Researcher: The target is a carrier domain-containing protein from Polyangiaceae: MSTATTESTIRKFLVTSFGYRGATEDLGADVHLLDQGILDSTAVLEIVSYLESDLGIQVADEEMVPENFGSIARLTAYVENKKNGAS

The starting minibinder is: SSSNMTREEVERALKWITDLYEEYKEVVRKVLEEKGPLMSEEEREAYEDKARRFLRRYRSVIATYKEMLQ

Here is the predicted structure of the unmutated complex.
């Protein structure tokens, strides 16, 4: 439940902020956002700013890696991990 | 967590973030050159403030990764 809500929140932010015109459901969760040119270098830090200011998540410098930011699925998992303190 | 990165993972992350940083510098330069004259003074100042903050963040991440490889 909370993972689906987190994914939906991230999708809405990406669509609203970066002008992706398709329905949020049509952007595949595993699509490589930067490699496919869907997002750019401005977008990466806009996402970080959103996570820190709106979601209250602290993003450490060493966490800024494609494994955390490279797709909707990866970003969702990263956010869930930070919110839940998963061990 | 990410603090257990291998040297190869850090090297790939450094390349990734450096490429984003270089791209962002060019985006800022082009935006100010092409759209800056069309911005109000307040819009230009807000954009420049954000750009400085983002550039500092990219530089901080780059420095962090370089230190990890040392």
């Amino acid at each position: 439940m909370s993972t689906a809500t987190t994914e939906s929140t991230i999708r809405k932010f990406l669509v609203t902020s970066f002008g992706y015109r398709g329905a949020t459901e049509d952007l595949g969760a595993d699509v490589h956002l930067l490699d496919q040119g869907i997002l750019d270098s401005t977008a990466v830090l806009e996402i970080v700013s959103y996570l820190e200011s709106d979601l209250g998540i602290q993003v450490a410098d060493e966490e800024m890696v494609p494994e955390n930011f490279g797709s909707i699925a990866r970003l969702t998992a990263y956010v869930e991990n930070k919110k839940n303190g998963a061990s | 967590s990410s603090s257990n990165m291998t040297r190869e993972e850090v090297e790939r992350a450094l390349k990734w973030i450096t490429d984003l940083y270089e791209e962002y510098k060019e985006v800022v330069r082009k935006v100010l050159e092409e759209k800056g004259p069309l911005m109000s003074e307040e819009e230009r100042e807000a954009y420049e403030d954000k750009a400085r903050r983002f550039l500092r963040r990219y530089r901080s991440v780059i420095a962090t990764y370089k230190e990890m490889l040392q």

Modeller: Every structure and outcome here is a computed prediction, not a measurement.

Researcher: Does the binder mutant A13E+I17M+Y24L+F54L hold the target more firmly than the starting design, our reference?

Modeller: No, far less firmly in the prediction. Binder Leu54 trades target Glu46 for Val44 and Met64, the pose shifts, and binder Glu13 lands near the like-charged target Glu67. Repulsion may contribute, but no single edit can be blamed.

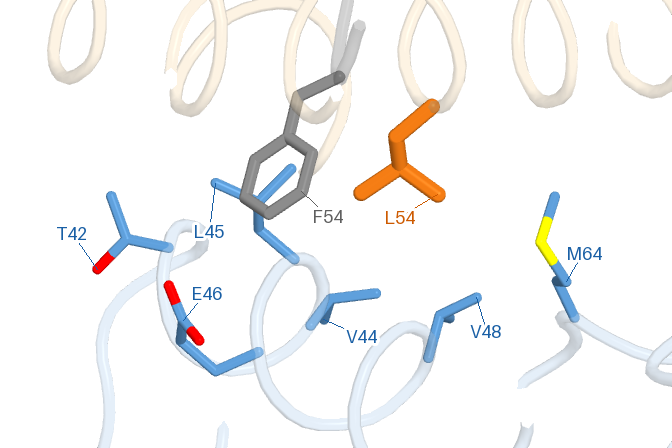
F54L, old side chain gray and new orange, with target residues including Val44, Leu45 and Met64 in blue. Only one of the repeated predictions is pictured each time, with dashes for its possible hydrogen bonds; the discussion ignores those that don't recur across predictions.

Researcher: Does F54W raise, lower or preserve binding?

Modeller: It lowers predicted binding. The larger ring still rests on target Leu45 and Glu46, but binder Lys50 loses its salt bridge to that glutamate, and binder Tyr24 lets go of target Ser41. The bulk may displace neighbouring contacts.

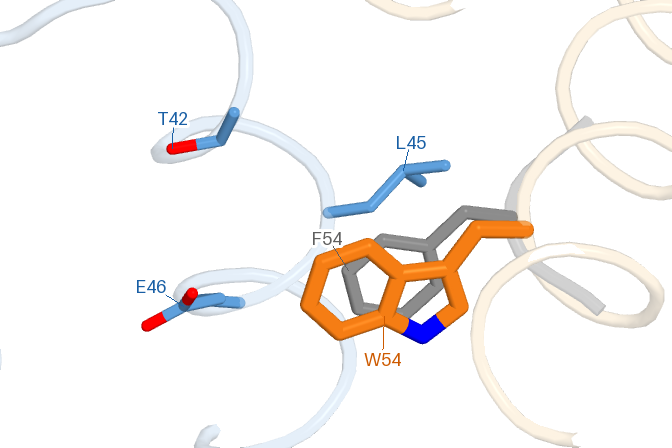
F54W with target Thr42, Leu45 and Glu46.

Researcher: Would dropping V61S mean missing a better binder?

Modeller: Yes, it is predicted to bind better and becomes the reference. Valine lay against target Asp61 and Met64; serine gives up the methionine but hydrogen-bonds to the aspartate's backbone, while binder Ile17 settles against target Met64. A small hydroxyl seems to suit this polar spot.

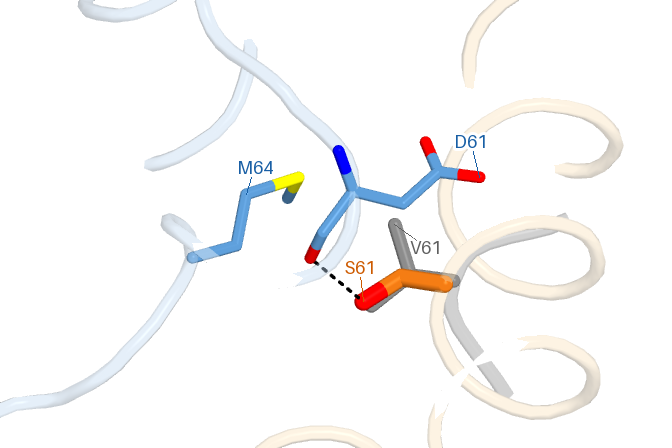
V61S with target Asp61 and Met64.

Researcher: Y24R: good idea or bad for binding?

Modeller: Bad here; predicted binding drops sharply. Arginine keeps the backbone hydrogen bond to target Ser41 and adds a bond to Thr42, but loses tyrosine's packing against both, which may outweigh the gain.

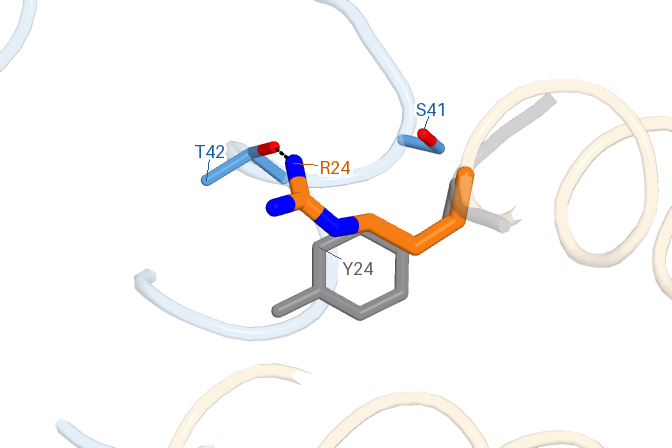
Y24R with target Ser41 and Thr42.

Researcher: How does L20I+Y24F+F54I+S60N compare with the reference?

Modeller: Its predicted affinity falls far short. The original residues cover target Ser41, Thr42 and Val44 through Glu46, and hydrogen-bond to Asp61. The mutant has no reliable placement, so its contacts cannot explain the loss.

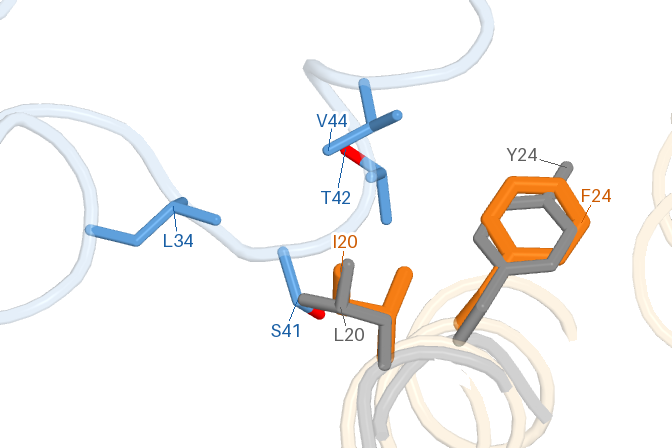
L20I+Y24F with target Leu34, Ser41, Thr42 and Val44.

Researcher: Does W16T+R57I+S61K+T64K leave the target bound more firmly?

Modeller: No, far less firmly as modelled, and the pose is uncertain. The edits remove the ring covering target Leu34, Met64, Val65 and Pro66, along with salt bridges to target Glu52 and Asp61. Adding lysines near that aspartate apparently cannot compensate.

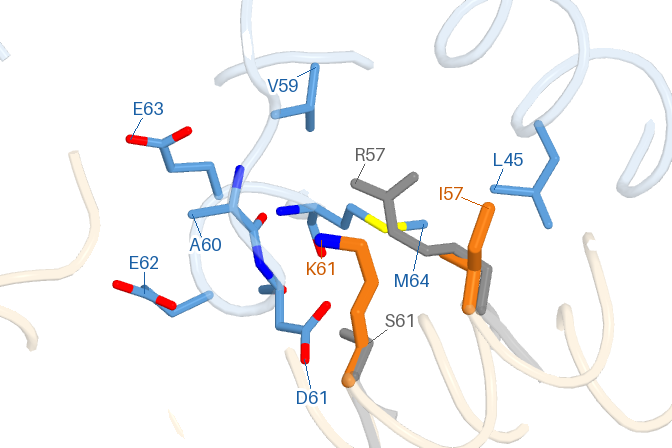
R57I+S61K laid onto the reference pose, with target residues including Leu45, Val59 and Asp61.

Researcher: Does I17Y+E23D+F54W+Y65L raise, lower or preserve binding?

Modeller: It greatly lowers predicted binding. Binder Tyr17 and Asp23 gain hydrogen bonds to the target's Met64 backbone and Ser41, respectively. However, binder position 65 loses steady contact, and binder Tyr24 and Arg57 lose packing. New hydrogen bonds need not make a better interface.

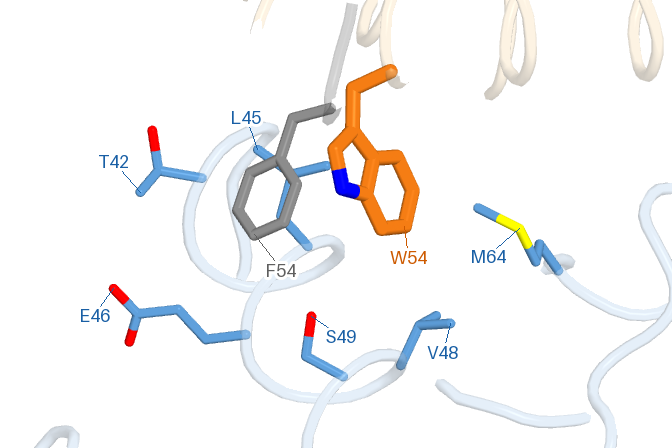
F54W with target residues including Leu45, Glu46 and Val48.

Researcher: Would dropping W16F+Y24F+F54E+S61T mean missing a better binder?

Modeller: No, expected binding declines steeply, with no dependable pose. Shrinking binder Trp16 on its hydrophobic patch and placing an acid near target Glu46 are possible costs, though neither is isolated.

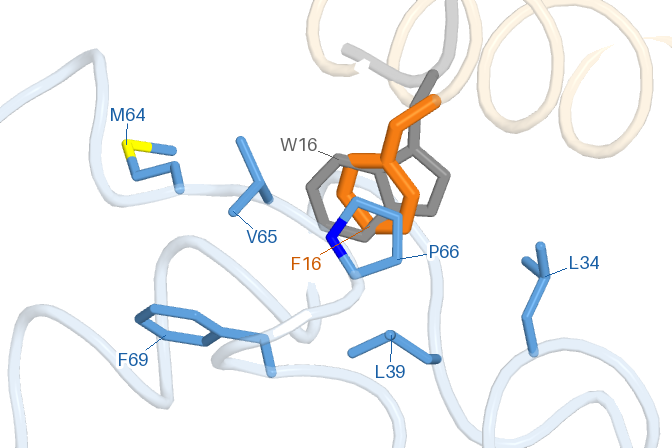
W16F with target residues including Leu34, Met64, Val65 and Pro66.

Researcher: Y24R+V27I+F54D+Y65F: good idea or bad?

Modeller: Good; predicted affinity rises, and this becomes the reference, retaining V61S. Binder Arg24 now packs against target Ser41 and Thr42 as well as hydrogen-bonding to them. Binder Ile27 reaches target Asp40, and binder Asp54 keeps only target Leu45. Binder Phe65 gives up tyrosine's bonds to the target backbone but adds target Val65. Since Y24R alone was harmful, its effect seems to depend on the accompanying edits.

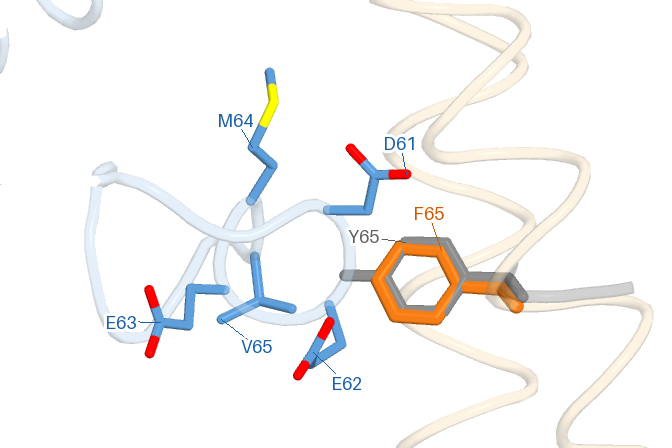
Y65F with target Asp61 through Val65.

Researcher: How does D54E compare with this reference?

Modeller: It falls far short in predicted affinity. Both acids touch target Leu45, and binder Leu20 even gains target Val44, so the contacts don't explain why the longer side chain costs so much.

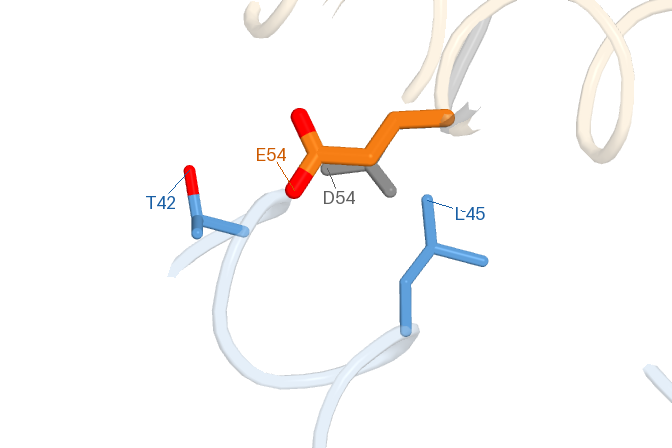
D54E with target Thr42 and Leu45.

Researcher: Does L20I+R24A+I27K+D54R hold the target more firmly?

Modeller: No, the modelled hold is far weaker. Binder Lys27 and Arg54 form salt bridges with target Asp40 and Glu46, but binder Ala24 loses arginine's packing and its bond to target Thr42, and binder Ile20 lacks the backbone bond to target Ser41. Close fit may matter more here than charge pairing.

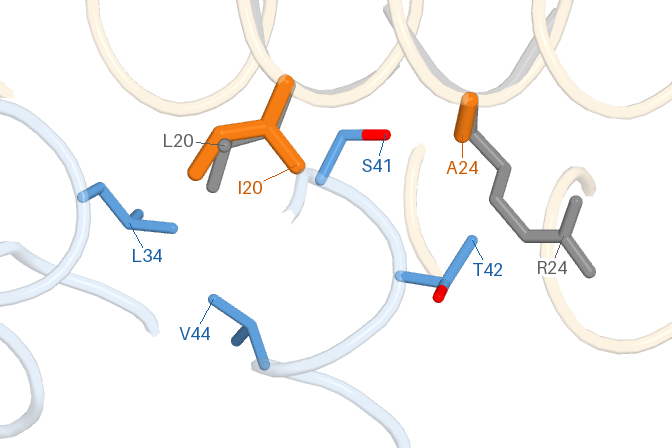
L20I+R24A with target Leu34, Ser41, Thr42 and Val44.

Researcher: Does I17V raise, lower or preserve binding?

Modeller: It roughly preserves predicted binding, and the reference stays. The shorter valine no longer reaches target Met64, suggesting that this contact is dispensable.

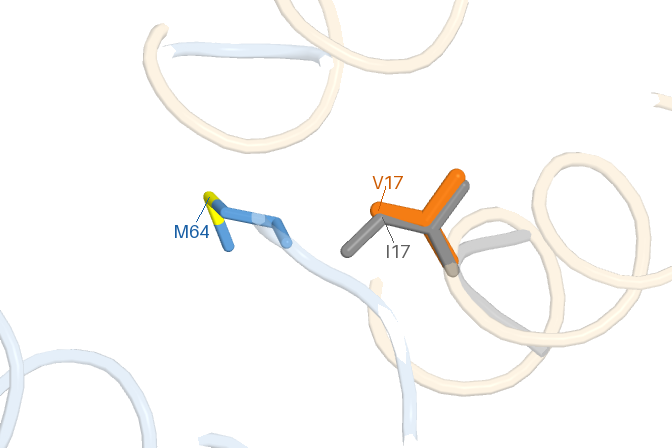
I17V with target Met64.

Researcher: Would dropping R24L+K35E+D54F+S61V mean missing a better binder?

Modeller: No, it is predicted to bind about the same, so the reference stands. Hydrogen bonds to target Thr42 and the Asp61 backbone disappear, while binder Phe54 spreads over target Thr42, Leu45 and Glu46, and binder Val61 reaches target Met64. Packing may offset the lost bonds. Binder position 35 makes no lasting contact either way.

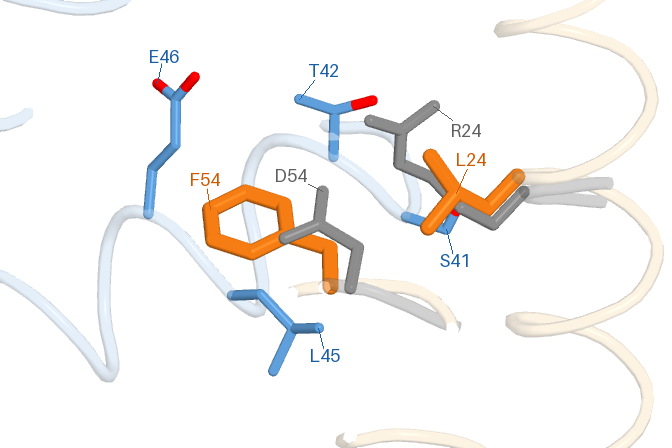
R24L+D54F with target Ser41, Thr42, Leu45 and Glu46.

Researcher: K50E+D54E+Y58Q+M68V: good idea or bad?

Modeller: Bad; computed binding drops heavily, leaving the pose unresolved. The mutant lacks binder Tyr58, which bonded to the target's Ser41 backbone and lay against its Leu45 and Met64. But D54E is very costly alone, so the tyrosine's share is unknown.

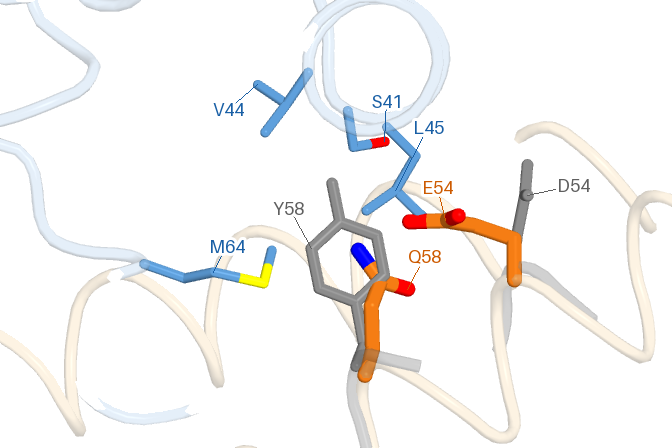
Y58Q+D54E laid onto the reference pose, with target Ser41, Val44, Leu45 and Met64.

Researcher: How does R24S compare with the reference?

Modeller: It falls short in predicted affinity. The backbone bond to target Ser41 survives, but arginine's packing there and its contacts with target Thr42 vanish. Serine is probably too short to cover them.

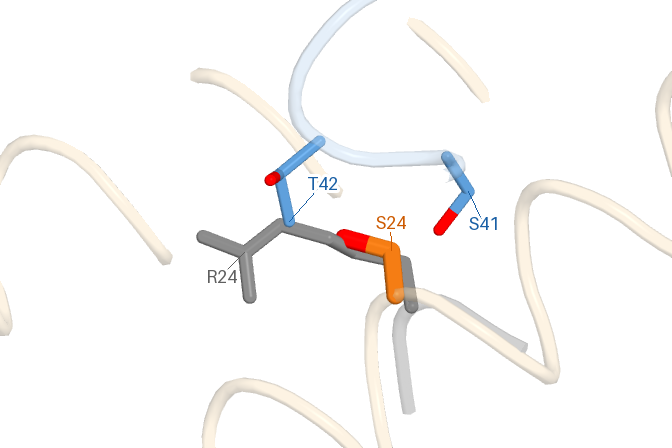
R24S with target Ser41 and Thr42.

Researcher: Does T64R leave the target bound more firmly?

Modeller: No, about as firmly in the prediction, so it isn't carried forward. A hydrogen bond to target Asp61 gives way to a salt bridge with target Glu62, apparently an even trade.

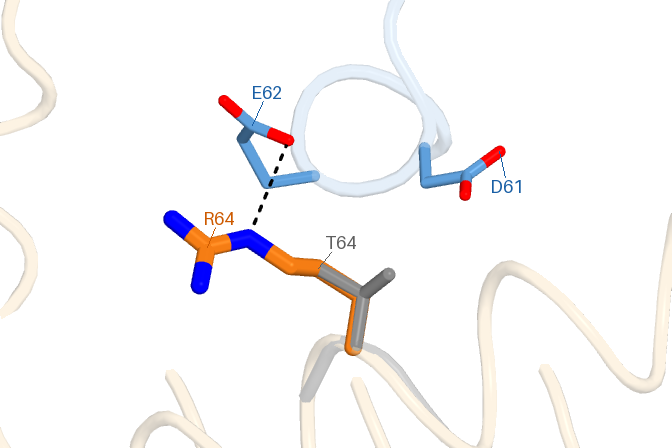
T64R with target Asp61 and Glu62.

Researcher: Does E23R+R24I+D54Q+R57S raise, lower or preserve binding?

Modeller: It lowers predicted binding drastically, and no trustworthy pose emerges. E23R removes a like charge near target Asp40, but R57S removes the side chain that bonded to the target's Asp61 and Val59 backbone. That loss may contribute.

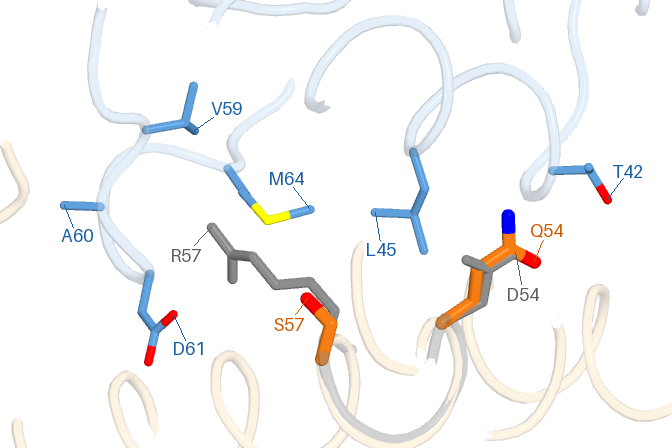
R57S+D54Q laid onto the reference pose, with target residues including Leu45, Val59 and Asp61.

Researcher: Would dropping I17L+D54N+R57W+Y58D mean missing a better binder?

Modeller: No, expected binding is far weaker, and the placement is unclear. Tryptophan cannot reproduce arginine's salt bridge to target Asp61, and Y58D swaps a ring for a charge beside the hydrophobic target Leu45 and Met64. Either could hurt.

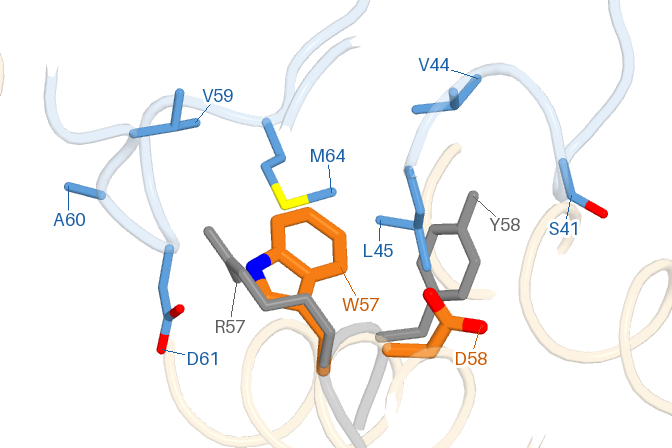
R57W+Y58D laid onto the reference pose, with target residues including Leu45, Asp61 and Met64.

Researcher: D54V: good idea or bad?

Modeller: Bad; predicted binding drops sharply. Valine still touches target Leu45, but binder Leu20 trades target Leu34 and its Ser41 bond for Val44, and binder Arg24 loses packing against target Ser41. Branching close to the backbone may alter how the helices sit.

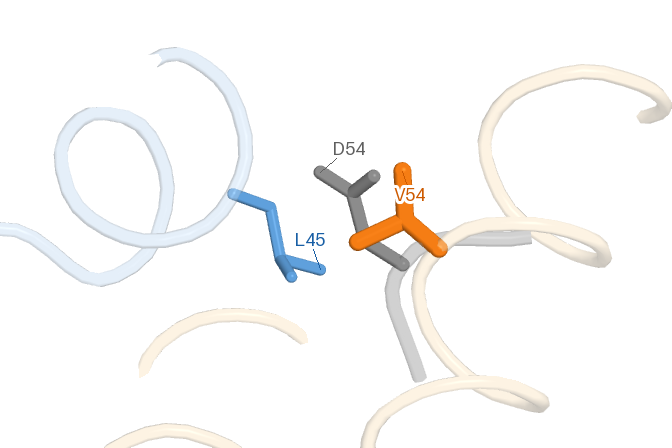
D54V with target Leu45.

Researcher: Which design is best overall?

Modeller: The one carrying Y24R+V27I+F54D+V61S+Y65F, predicted to bind far better than the start: SSSNMTREEVERALKWITDLYEERKEIVRKVLEEKGPLMSEEEREAYEDKARRDLRRYRSSIATFKEMLQ

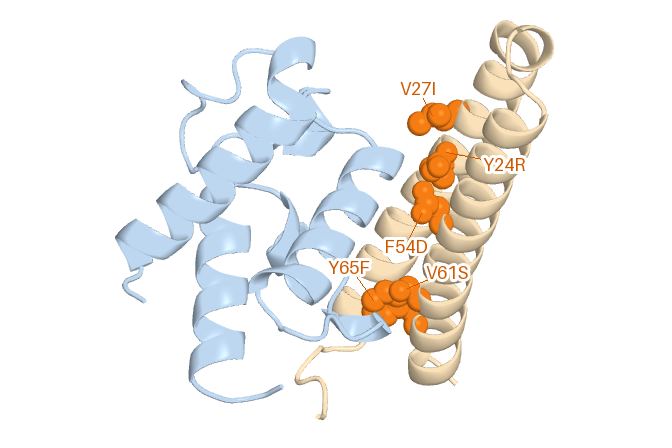
The final complex, target pale blue and binder pale orange, with side chains that differ from the start as orange spheres.

Researcher: What does this target want from a binder?

Modeller: The predictions favor keeping binder Trp16 on the target's hydrophobic Leu34, Met64, Val65 and Pro66, binder Leu20 and Tyr58 around target Ser41, and binder Arg57 paired with target Asp61. These positions change only in combined mutants, so their individual importance is inferred.

They also favor small hydroxyl side chains around target Asp61, from binder Ser60, Ser61 and Thr64, with the clearest evidence for Ser61. Binder position 24 seems to need enough reach to pack against target Thr42, as arginine or leucine does in suitable company. Binder Ile27 and Phe65 add packing, while position 17 tolerates valine and 64 tolerates arginine.

At binder position 54, beside target Leu45, the predictions accept aspartate or phenylalanine depending on context, and disfavor glutamate, valine and tryptophan. They also argue against giving up packing around target Ser41 and Thr42 for extra hydrogen bonds or salt bridges.